The target is UPF0301 protein CL436_04265, a bacterial protein, and the binder is a nanobody; residues are numbered sequentially along each chain.

Target: MKYSIKSLLLVAAPELADPNFFRAVLLMVEHNDDGALGLVLNRPMDISAADAVPEWADLLEPPGLVHSGGPVSEGTIVGLGSAPEGGHPCVTPLLGLLGLLDLHSDPGDAPGVTAVRLFAGYSGWSAGQLEVELAVGSWFVLEAQTSDVTTADPEGLWSTVLARQGGLLGQMATYPDDPSLN
Starting nanobody, the template: QVQLQESGGGLVQAGGSLRLSCAASGQTSNIYAMGWFRQAPGKEREFVALILWDNGRTYYADSVQGRFTISRDNAETTVYLQMNSLKPEDTAVYYCAALAPSSDNPYILFHYWGQGTQVTVSS

No experiment stands behind what follows: the structures and the outcomes alike are computed predictions.

Problem: A candidate carries two mutations, Y59E in CDR2 and L109I in CDR3. In the template, the binder's Tyr59 lies against Gly128 and Val132 of the target, and its Leu109 rests on the target's Tyr3. Say what Y59E and L109I together do to the interaction with the target.

Solution: They are predicted to loosen it, by a wide margin, so the template stays. The model finds no reliable way to dock this variant, so there are no new contacts to read. A likely contributor is Glu59, which puts a negative charge where an aromatic ring had been covering Val132. L109I is a much milder change, but the two were not separated.

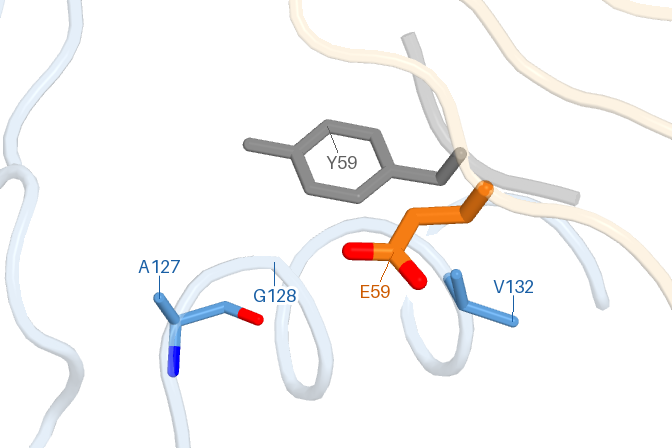
Close-up of Y59E, with the old side chain in gray, the new one in orange and the target's Ala127, Gly128 and Val132 in blue. Each close-up shows one of several predicted models, with close polar atoms joined by dashes; the text goes by what most predictions agree on, which may be fewer bonds.

Problem: The next candidate combines Y32P in CDR1 with L99N in CDR3. The binder's Tyr32 sits against the target's Tyr3 and Glu131, while its Leu99 covers Leu134 and Ala135 of the target. Does this pair of mutations confer improved recognition of the target?

Solution: No, recognition is predicted to worsen greatly, and the template is unchanged. Again the modelled complex is too uncertain to show what the new residues touch. Asn99 probably suits its place poorly, since a polar side chain replaces a greasy one facing leucine and alanine. Losing the ring of Tyr32 may matter too; the result cannot be divided between them.

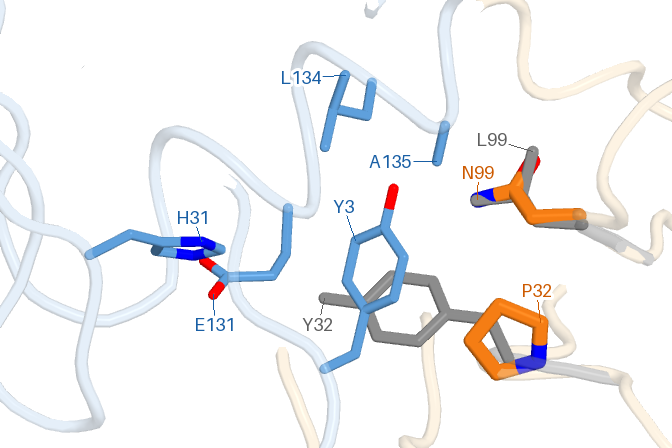
Close-up of L99N and Y32P, laid onto the earlier design's pose, near the target's Tyr3, Glu131, Leu134 and Ala135.

Problem: Two CDR3 mutations come together, P106G and H111R. The binder's Pro106 has no steady contact with the target. Its His111 packs on the target's Ala135 and hydrogen-bonds through its side chain to the backbone of Leu134 and Ala135. Is the pair expected to be affinity-enhancing or affinity-reducing?

Solution: It is expected to be enhancing, and this candidate becomes the template. Arg111 now lies along Ala135, Val136 and Gly137, with a side-chain hydrogen bond to the backbone of Val136. Gly106 makes light contact with Val141, Leu142, Gln165 and Leu169, and the binder's Asn55 gains a hydrogen bond to the target's Asp33. Arginine's greater length plausibly lets it cover more of this stretch, though P106G may share the credit.

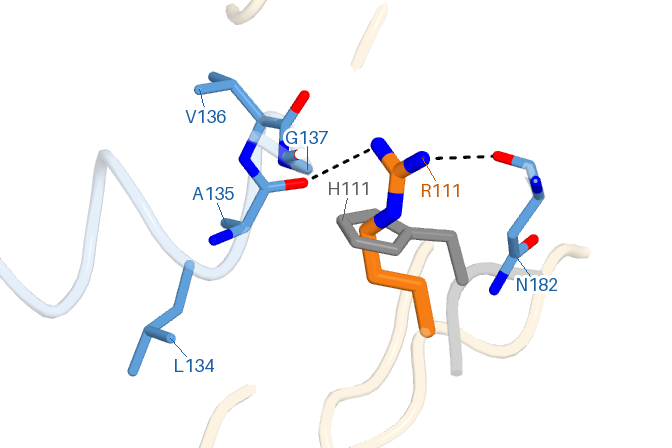
Close-up of H111R beside the target's Leu134, Ala135, Val136 and Gly137.

Problem: From the new template, a candidate takes I31L in CDR1 and L99R and Y107F in CDR3. The binder's Ile31 only grazes the target's Tyr3. Leu99 covers Leu134 and Ala135, and Tyr107 packs against Phe140 and Leu169. Does the triple variant hold on to the target more tightly?

Solution: Seemingly not; its grip is predicted to loosen severely, and the template stays. No dependable docked arrangement emerges. The most suspect change is L99R, which sets a positive charge against the nonpolar Leu134 and Ala135. Y107F removes a hydroxyl and I31L is conservative, but neither was tested alone.

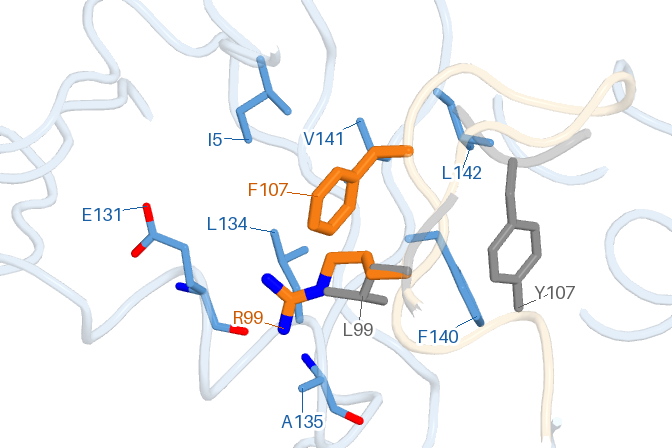
Close-up of Y107F and L99R, laid onto the earlier design's pose, near the target's Leu134, Ala135, Phe140 and Val141.

Problem: I need a binder at least as good as the template. A candidate has L52N and Y59H in CDR2 and N105I in CDR3. The binder's Leu52 lies on the target's Glu131, Tyr59 spans Ala127, Gly128 and Val132, and Asn105 brushes Leu169. Does it clear that bar?

Solution: No, it is predicted to fall far short, and the template remains. The model cannot place the variant with confidence. The two CDR2 mutations trade broad or nonpolar side chains for smaller or more polar ones, which probably weakens the cover over Val132 and its neighbors. The share owed to N105I is unknown.

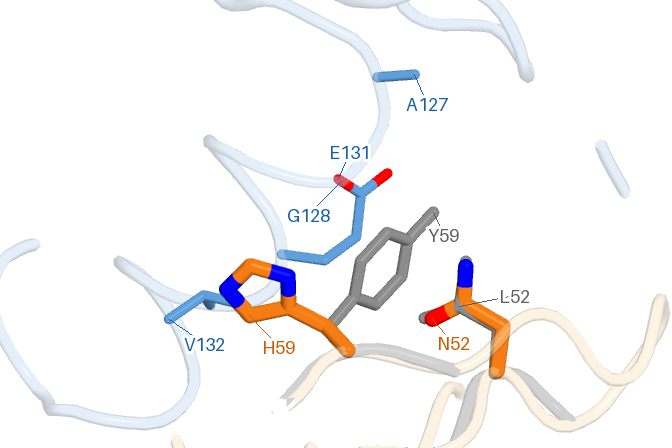
Close-up of Y59H and L52N, laid onto the earlier design's pose, near the target's Ala127, Gly128, Glu131 and Val132.

Problem: Now L52R in CDR2 is paired with L99A in CDR3. As before, the binder's Leu52 rests on the target's Glu131 and its Leu99 on Leu134 and Ala135. Say what the pair does to the interaction with the target.

Solution: It is predicted to loosen the interaction markedly; the template holds its place. No trustworthy pose shows where Arg52 goes. On charge alone, arginine near Glu131 looks attractive, yet any such gain does not rescue the candidate. Ala99 keeps the nonpolar character but is much smaller than leucine, so it probably leaves Leu134 and Ala135 less well covered.

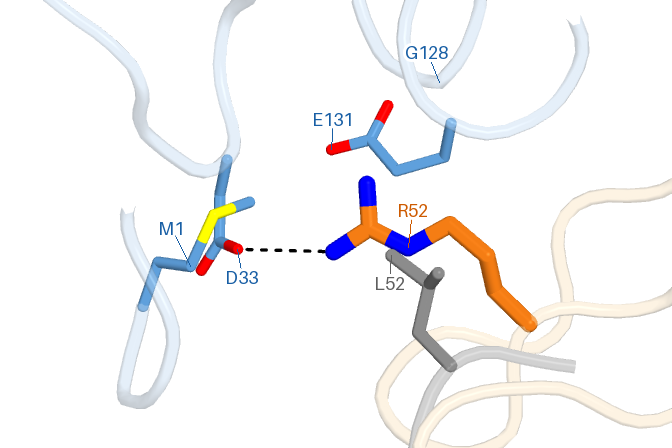
Close-up of L52R near the target's Met1, Asp33, Gly128 and Glu131.

Problem: A candidate carries L52F and D54Y in CDR2 and F110Y in CDR3. The binder's Leu52 touches the target's Glu131. Asp54 packs on Lys2 and hydrogen-bonds through its side chain to that residue's backbone. Phe110 has no steady target contact. Do these mutations confer improved recognition of the target?

Solution: No, recognition is predicted to worsen greatly, and the template carries on. The docked position is again unresolved. D54Y removes a negatively charged side chain beside a lysine, a plausible source of the loss. L52F stays nonpolar but is bulkier, and its separate effect cannot be told.

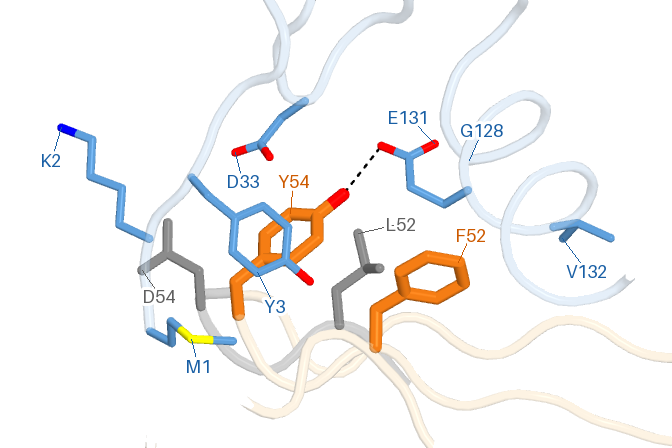
Close-up of D54Y and L52F near the target's Lys2, Tyr3, Glu131 and Val132.

Problem: Next come A33L in CDR1 and P101R in CDR3. Neither the binder's Ala33 nor its Pro101 has a steady contact with the target. Is the pair expected to be affinity-enhancing or affinity-reducing?

Solution: It is expected to be enhancing, and the candidate becomes the template. Leu33 now packs on the target's Glu131, and Arg101 on its Tyr3. The whole pose shifts: the backbone of the binder's Tyr107 bonds to Tyr3, and its ring meets Val141 and Leu142. In exchange, Asn55 loses its bond to Asp33, Ile108 its packing on Leu142, and Arg111 its packing on Ala135. Larger side chains at 33 and 101 probably help by reaching target residues that the old ones missed.

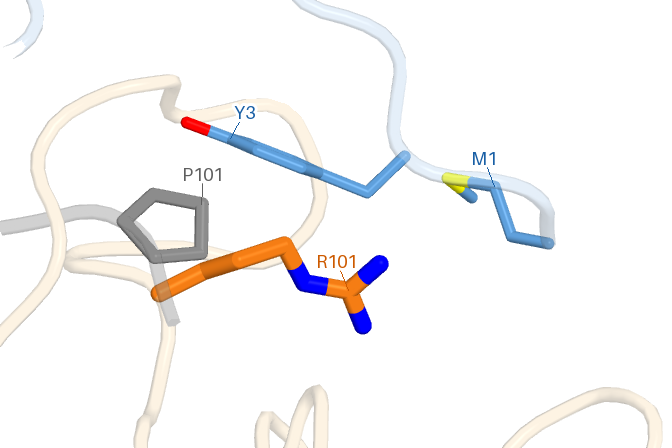
Close-up of P101R beside the target's Met1 and Tyr3.

Problem: Three CDR3 mutations are made together: D104E, G106R and I108M. In the template, all three binder residues touch the target only lightly, Asp104 at Met1, Gly106 at Tyr3 and Ile108 at Val141. Does the variant hold on to the target more tightly?

Solution: Seemingly not; its grip is predicted to loosen, and the template stays. Glu104 and Met108 have no steady contact, and Arg106 still only skims Tyr3. Elsewhere, the binder's Arg57 loses its hydrogen bond to the backbone of Asp33, and Tyr107 loses one to Glu143. Those lost bonds probably explain part of the decline, but not which mutation causes it.

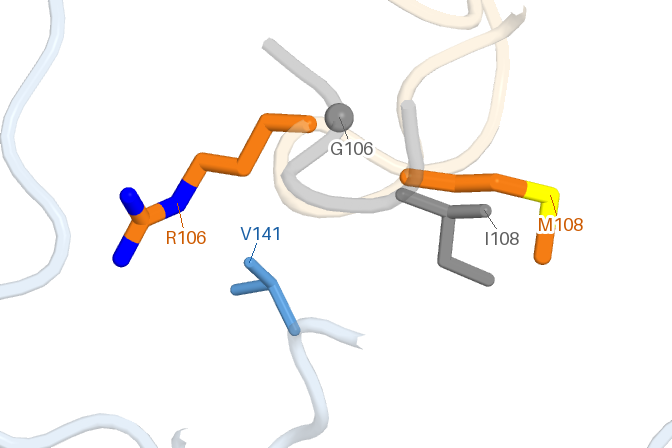
Close-up of G106R and I108M near the target's Val141.

Problem: I need a binder at least as good as the template. A candidate has L50K in CDR2 and D104Y and R111Y in CDR3. The binder's Leu50 packs on the target's Glu131 and Val132, and Asp104 grazes Met1. Arg111 packs on Val136 and hydrogen-bonds through its side chain to that residue's backbone. Does it clear that bar?

Solution: No, it is predicted to fall far short, so the template is kept. No convincing pose is available. Lys50 might attract Glu131, but its charge is a poor match for Val132, which the leucine had been covering. R111Y also gives up a long, charged side chain, and the loss cannot be apportioned.

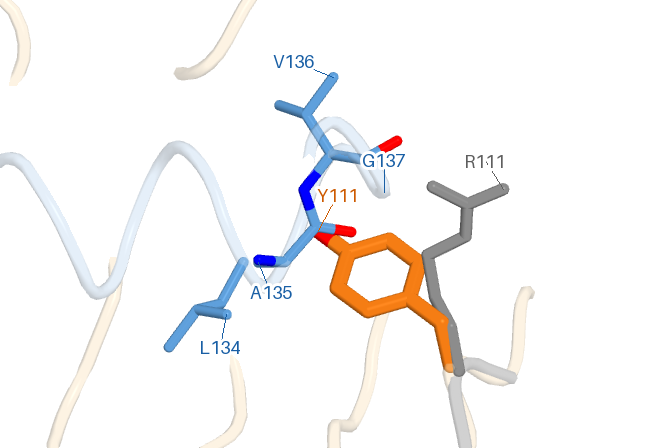
Close-up of R111Y, laid onto the earlier design's pose, near the target's Leu134, Ala135, Val136 and Gly137.

Problem: A candidate combines M34V in CDR1 with N105R and F110P in CDR3. The binder's Met34 and Phe110 have no steady target contact, and Asn105 barely reaches Met1. Say what the three do to the interaction with the target.

Solution: They are predicted to tighten it, and this candidate becomes the template. Val34 and Pro110 still make no steady contact, and Arg105 only skims the target's Gln165. The gains come with a shifted pose: the backbones of Gly106 and Glu143 hydrogen-bond, and Tyr107 packs on Phe140 while its backbone bonds to Gln165. Leu99 loses Ala135, and Tyr107 loses Leu8 and its backbone bond to Tyr3. The contacts do not show which mutation drives the change.

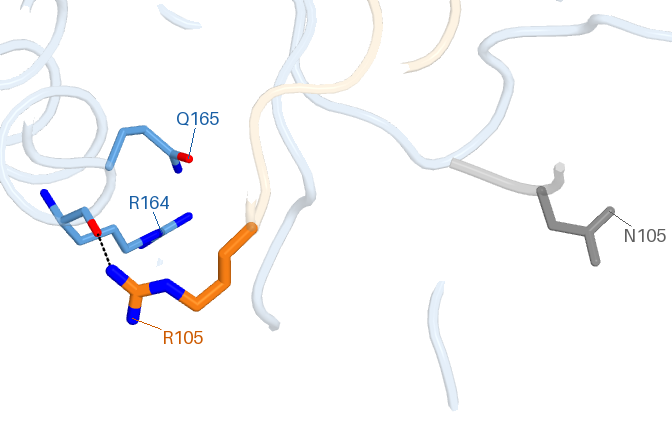
Close-up of N105R, with the old binder laid onto the new pose, near the target's Arg164 and Gln165.

Problem: Two CDR3 leucines become phenylalanines, L99F and L109F. The binder's Leu99 now packs on the target's Leu134, and Leu109 on Val141. Does the pair confer improved recognition of the target?

Solution: No, recognition is predicted to worsen, and the template stands. Phe99 moves to Ala135, and Phe109 keeps Val141 while adding Tyr3. Meanwhile Tyr107 loses its backbone bond to Gln165, and Arg111 its side-chain bond to the backbone of Val136. The added bulk may disturb these neighbors, at a cost greater than the extra packing returns.

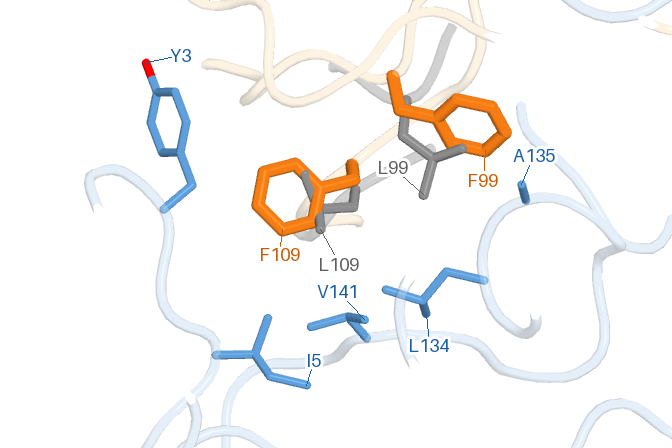
Close-up of L109F and L99F near the target's Tyr3, Leu134, Ala135 and Val141.

Problem: L33F in CDR1 is joined by Y59S in CDR2. The binder's Leu33 packs on the target's Glu131, and its Tyr59 on Ala127 and Gly128. Is the pair expected to be affinity-enhancing or affinity-reducing?

Solution: It is expected to be strongly reducing; the template is unchanged. Phe33 actually touches more, adding Leu134 and Ala135 to Glu131. Ser59, however, makes only faint contact with Gly128 and Val132. The small serine probably gives up much of tyrosine's packing, though a penalty from Phe33 cannot be excluded.

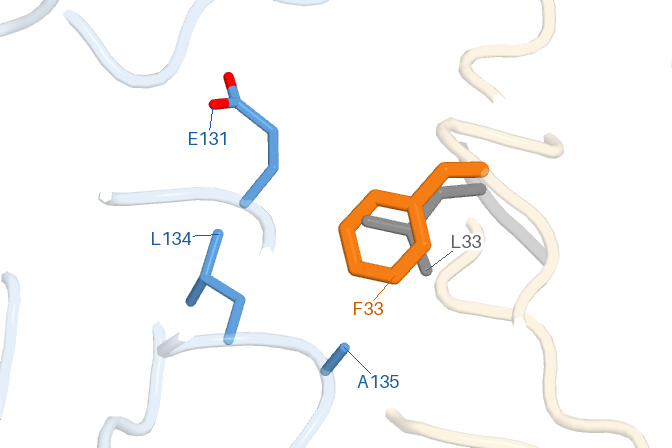
Close-up of L33F near the target's Glu131, Leu134 and Ala135.

Problem: Y59T in CDR2 is combined with L109F in CDR3. The binder's Tyr59 packs on Ala127 and Gly128 of the target, and Leu109 on Val141. Does the variant hold on to the target more tightly?

Solution: Seemingly not; its grip is predicted to stay similar, and the template is retained. Thr59 packs on Val132 instead, while Phe109 reaches Tyr3 and Ile5 as well as Val141. Phe109's wider nonpolar contact may offset the smaller side chain at 59, but only the sum is known.

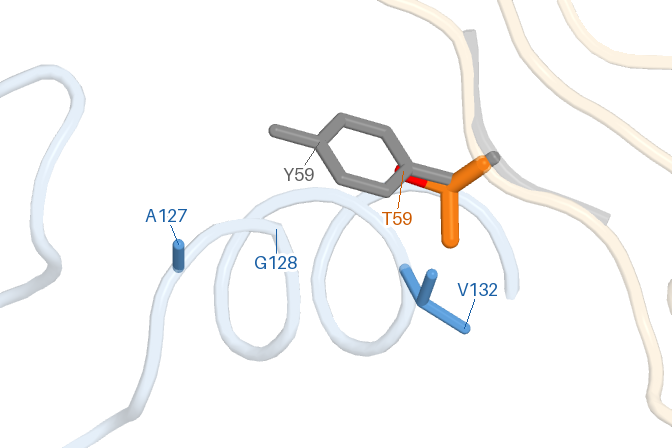
Close-up of Y59T near the target's Ala127, Gly128 and Val132.

Problem: I need a binder at least as good as the template. A candidate has L50F in CDR2 and L109I in CDR3. The binder's Leu50 packs on the target's Glu131 and Val132, and its Leu109 on Val141. Does it clear that bar?

Solution: No, it is predicted to fall far short. Phe50 adds Gly128, Ile109 adds Ile5, and Tyr32, Leu99 and Arg111 gain packing on Met1, Ala135 and Ala135 respectively. Against that, Leu52 leaves Glu131, Arg57 loses its bond to the backbone of Asp33, and the backbone bond between Gly106 and Glu143 breaks. The bulkier Phe50 may displace its CDR2 neighbors, so more packing does not mean a better interface here.

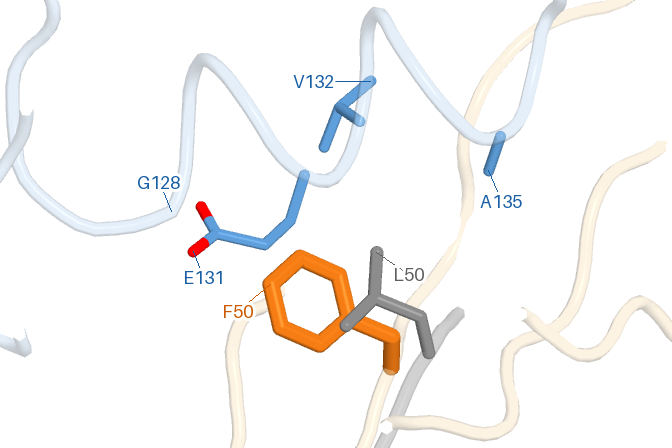
Close-up of L50F near the target's Gly128, Glu131, Val132 and Ala135.

The template therefore stands as the best design, predicted to be far better than the start. It carries A33L, M34V, P101R, N105R, P106G, F110P and H111R.

Best design: QVQLQESGGGLVQAGGSLRLSCAASGQTSNIYLVGWFRQAPGKEREFVALILWDNGRTYYADSVQGRFTISRDNAETTVYLQMNSLKPEDTAVYYCAALARSSDRGYILPRYWGQGTQVTVSS

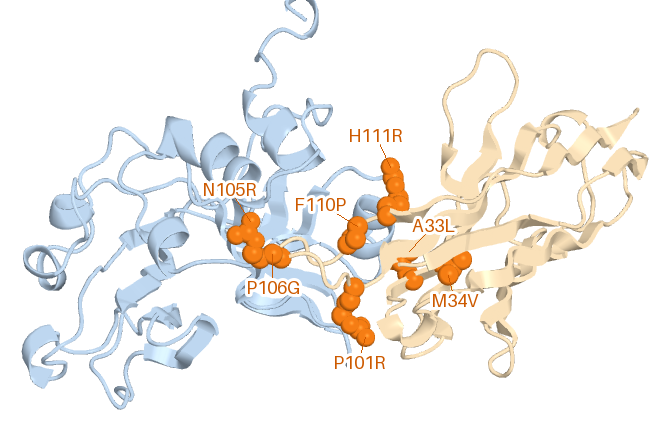
The whole final complex, with the target in pale blue, the binder in pale orange and the side chains that differ from the start as orange spheres.

What this target appears to want is a mostly nonpolar surface laid over its helix from Glu131 to Val136, held at the edges by hydrogen bonds. The predictions favor leucine at binder positions 50, 52 and 99. Every replacement tried there, whether polar, charged, smaller or aromatic, belongs to a losing candidate, though always in company. Leucine at 33 arrives with a gain, while phenylalanine there appears only in a loss. Position 59 is less strict: threonine is tolerated alongside L109F, whereas glutamate, histidine and serine all come with large losses. At 109, leucine is the safe choice; phenylalanine gives mixed results, and isoleucine appears only in losing pairs.

Around this core, the predictions favor arginine at 111, bonding to the target's backbone near Val136, and aspartate at 54, beside Lys2. Arginine at 101, against Tyr3, and glycine at 106, whose backbone meets Glu143, also belong to the best design. Tyr107 is worth keeping, for its packing on Phe140 and its backbone bond to Gln165.

The changes to avoid are charged or polar side chains facing Val132, Leu134 and Ala135, and added bulk that costs existing hydrogen bonds. Because the mutations were always made in groups, each of these preferences is a lead to test singly, not a settled rule.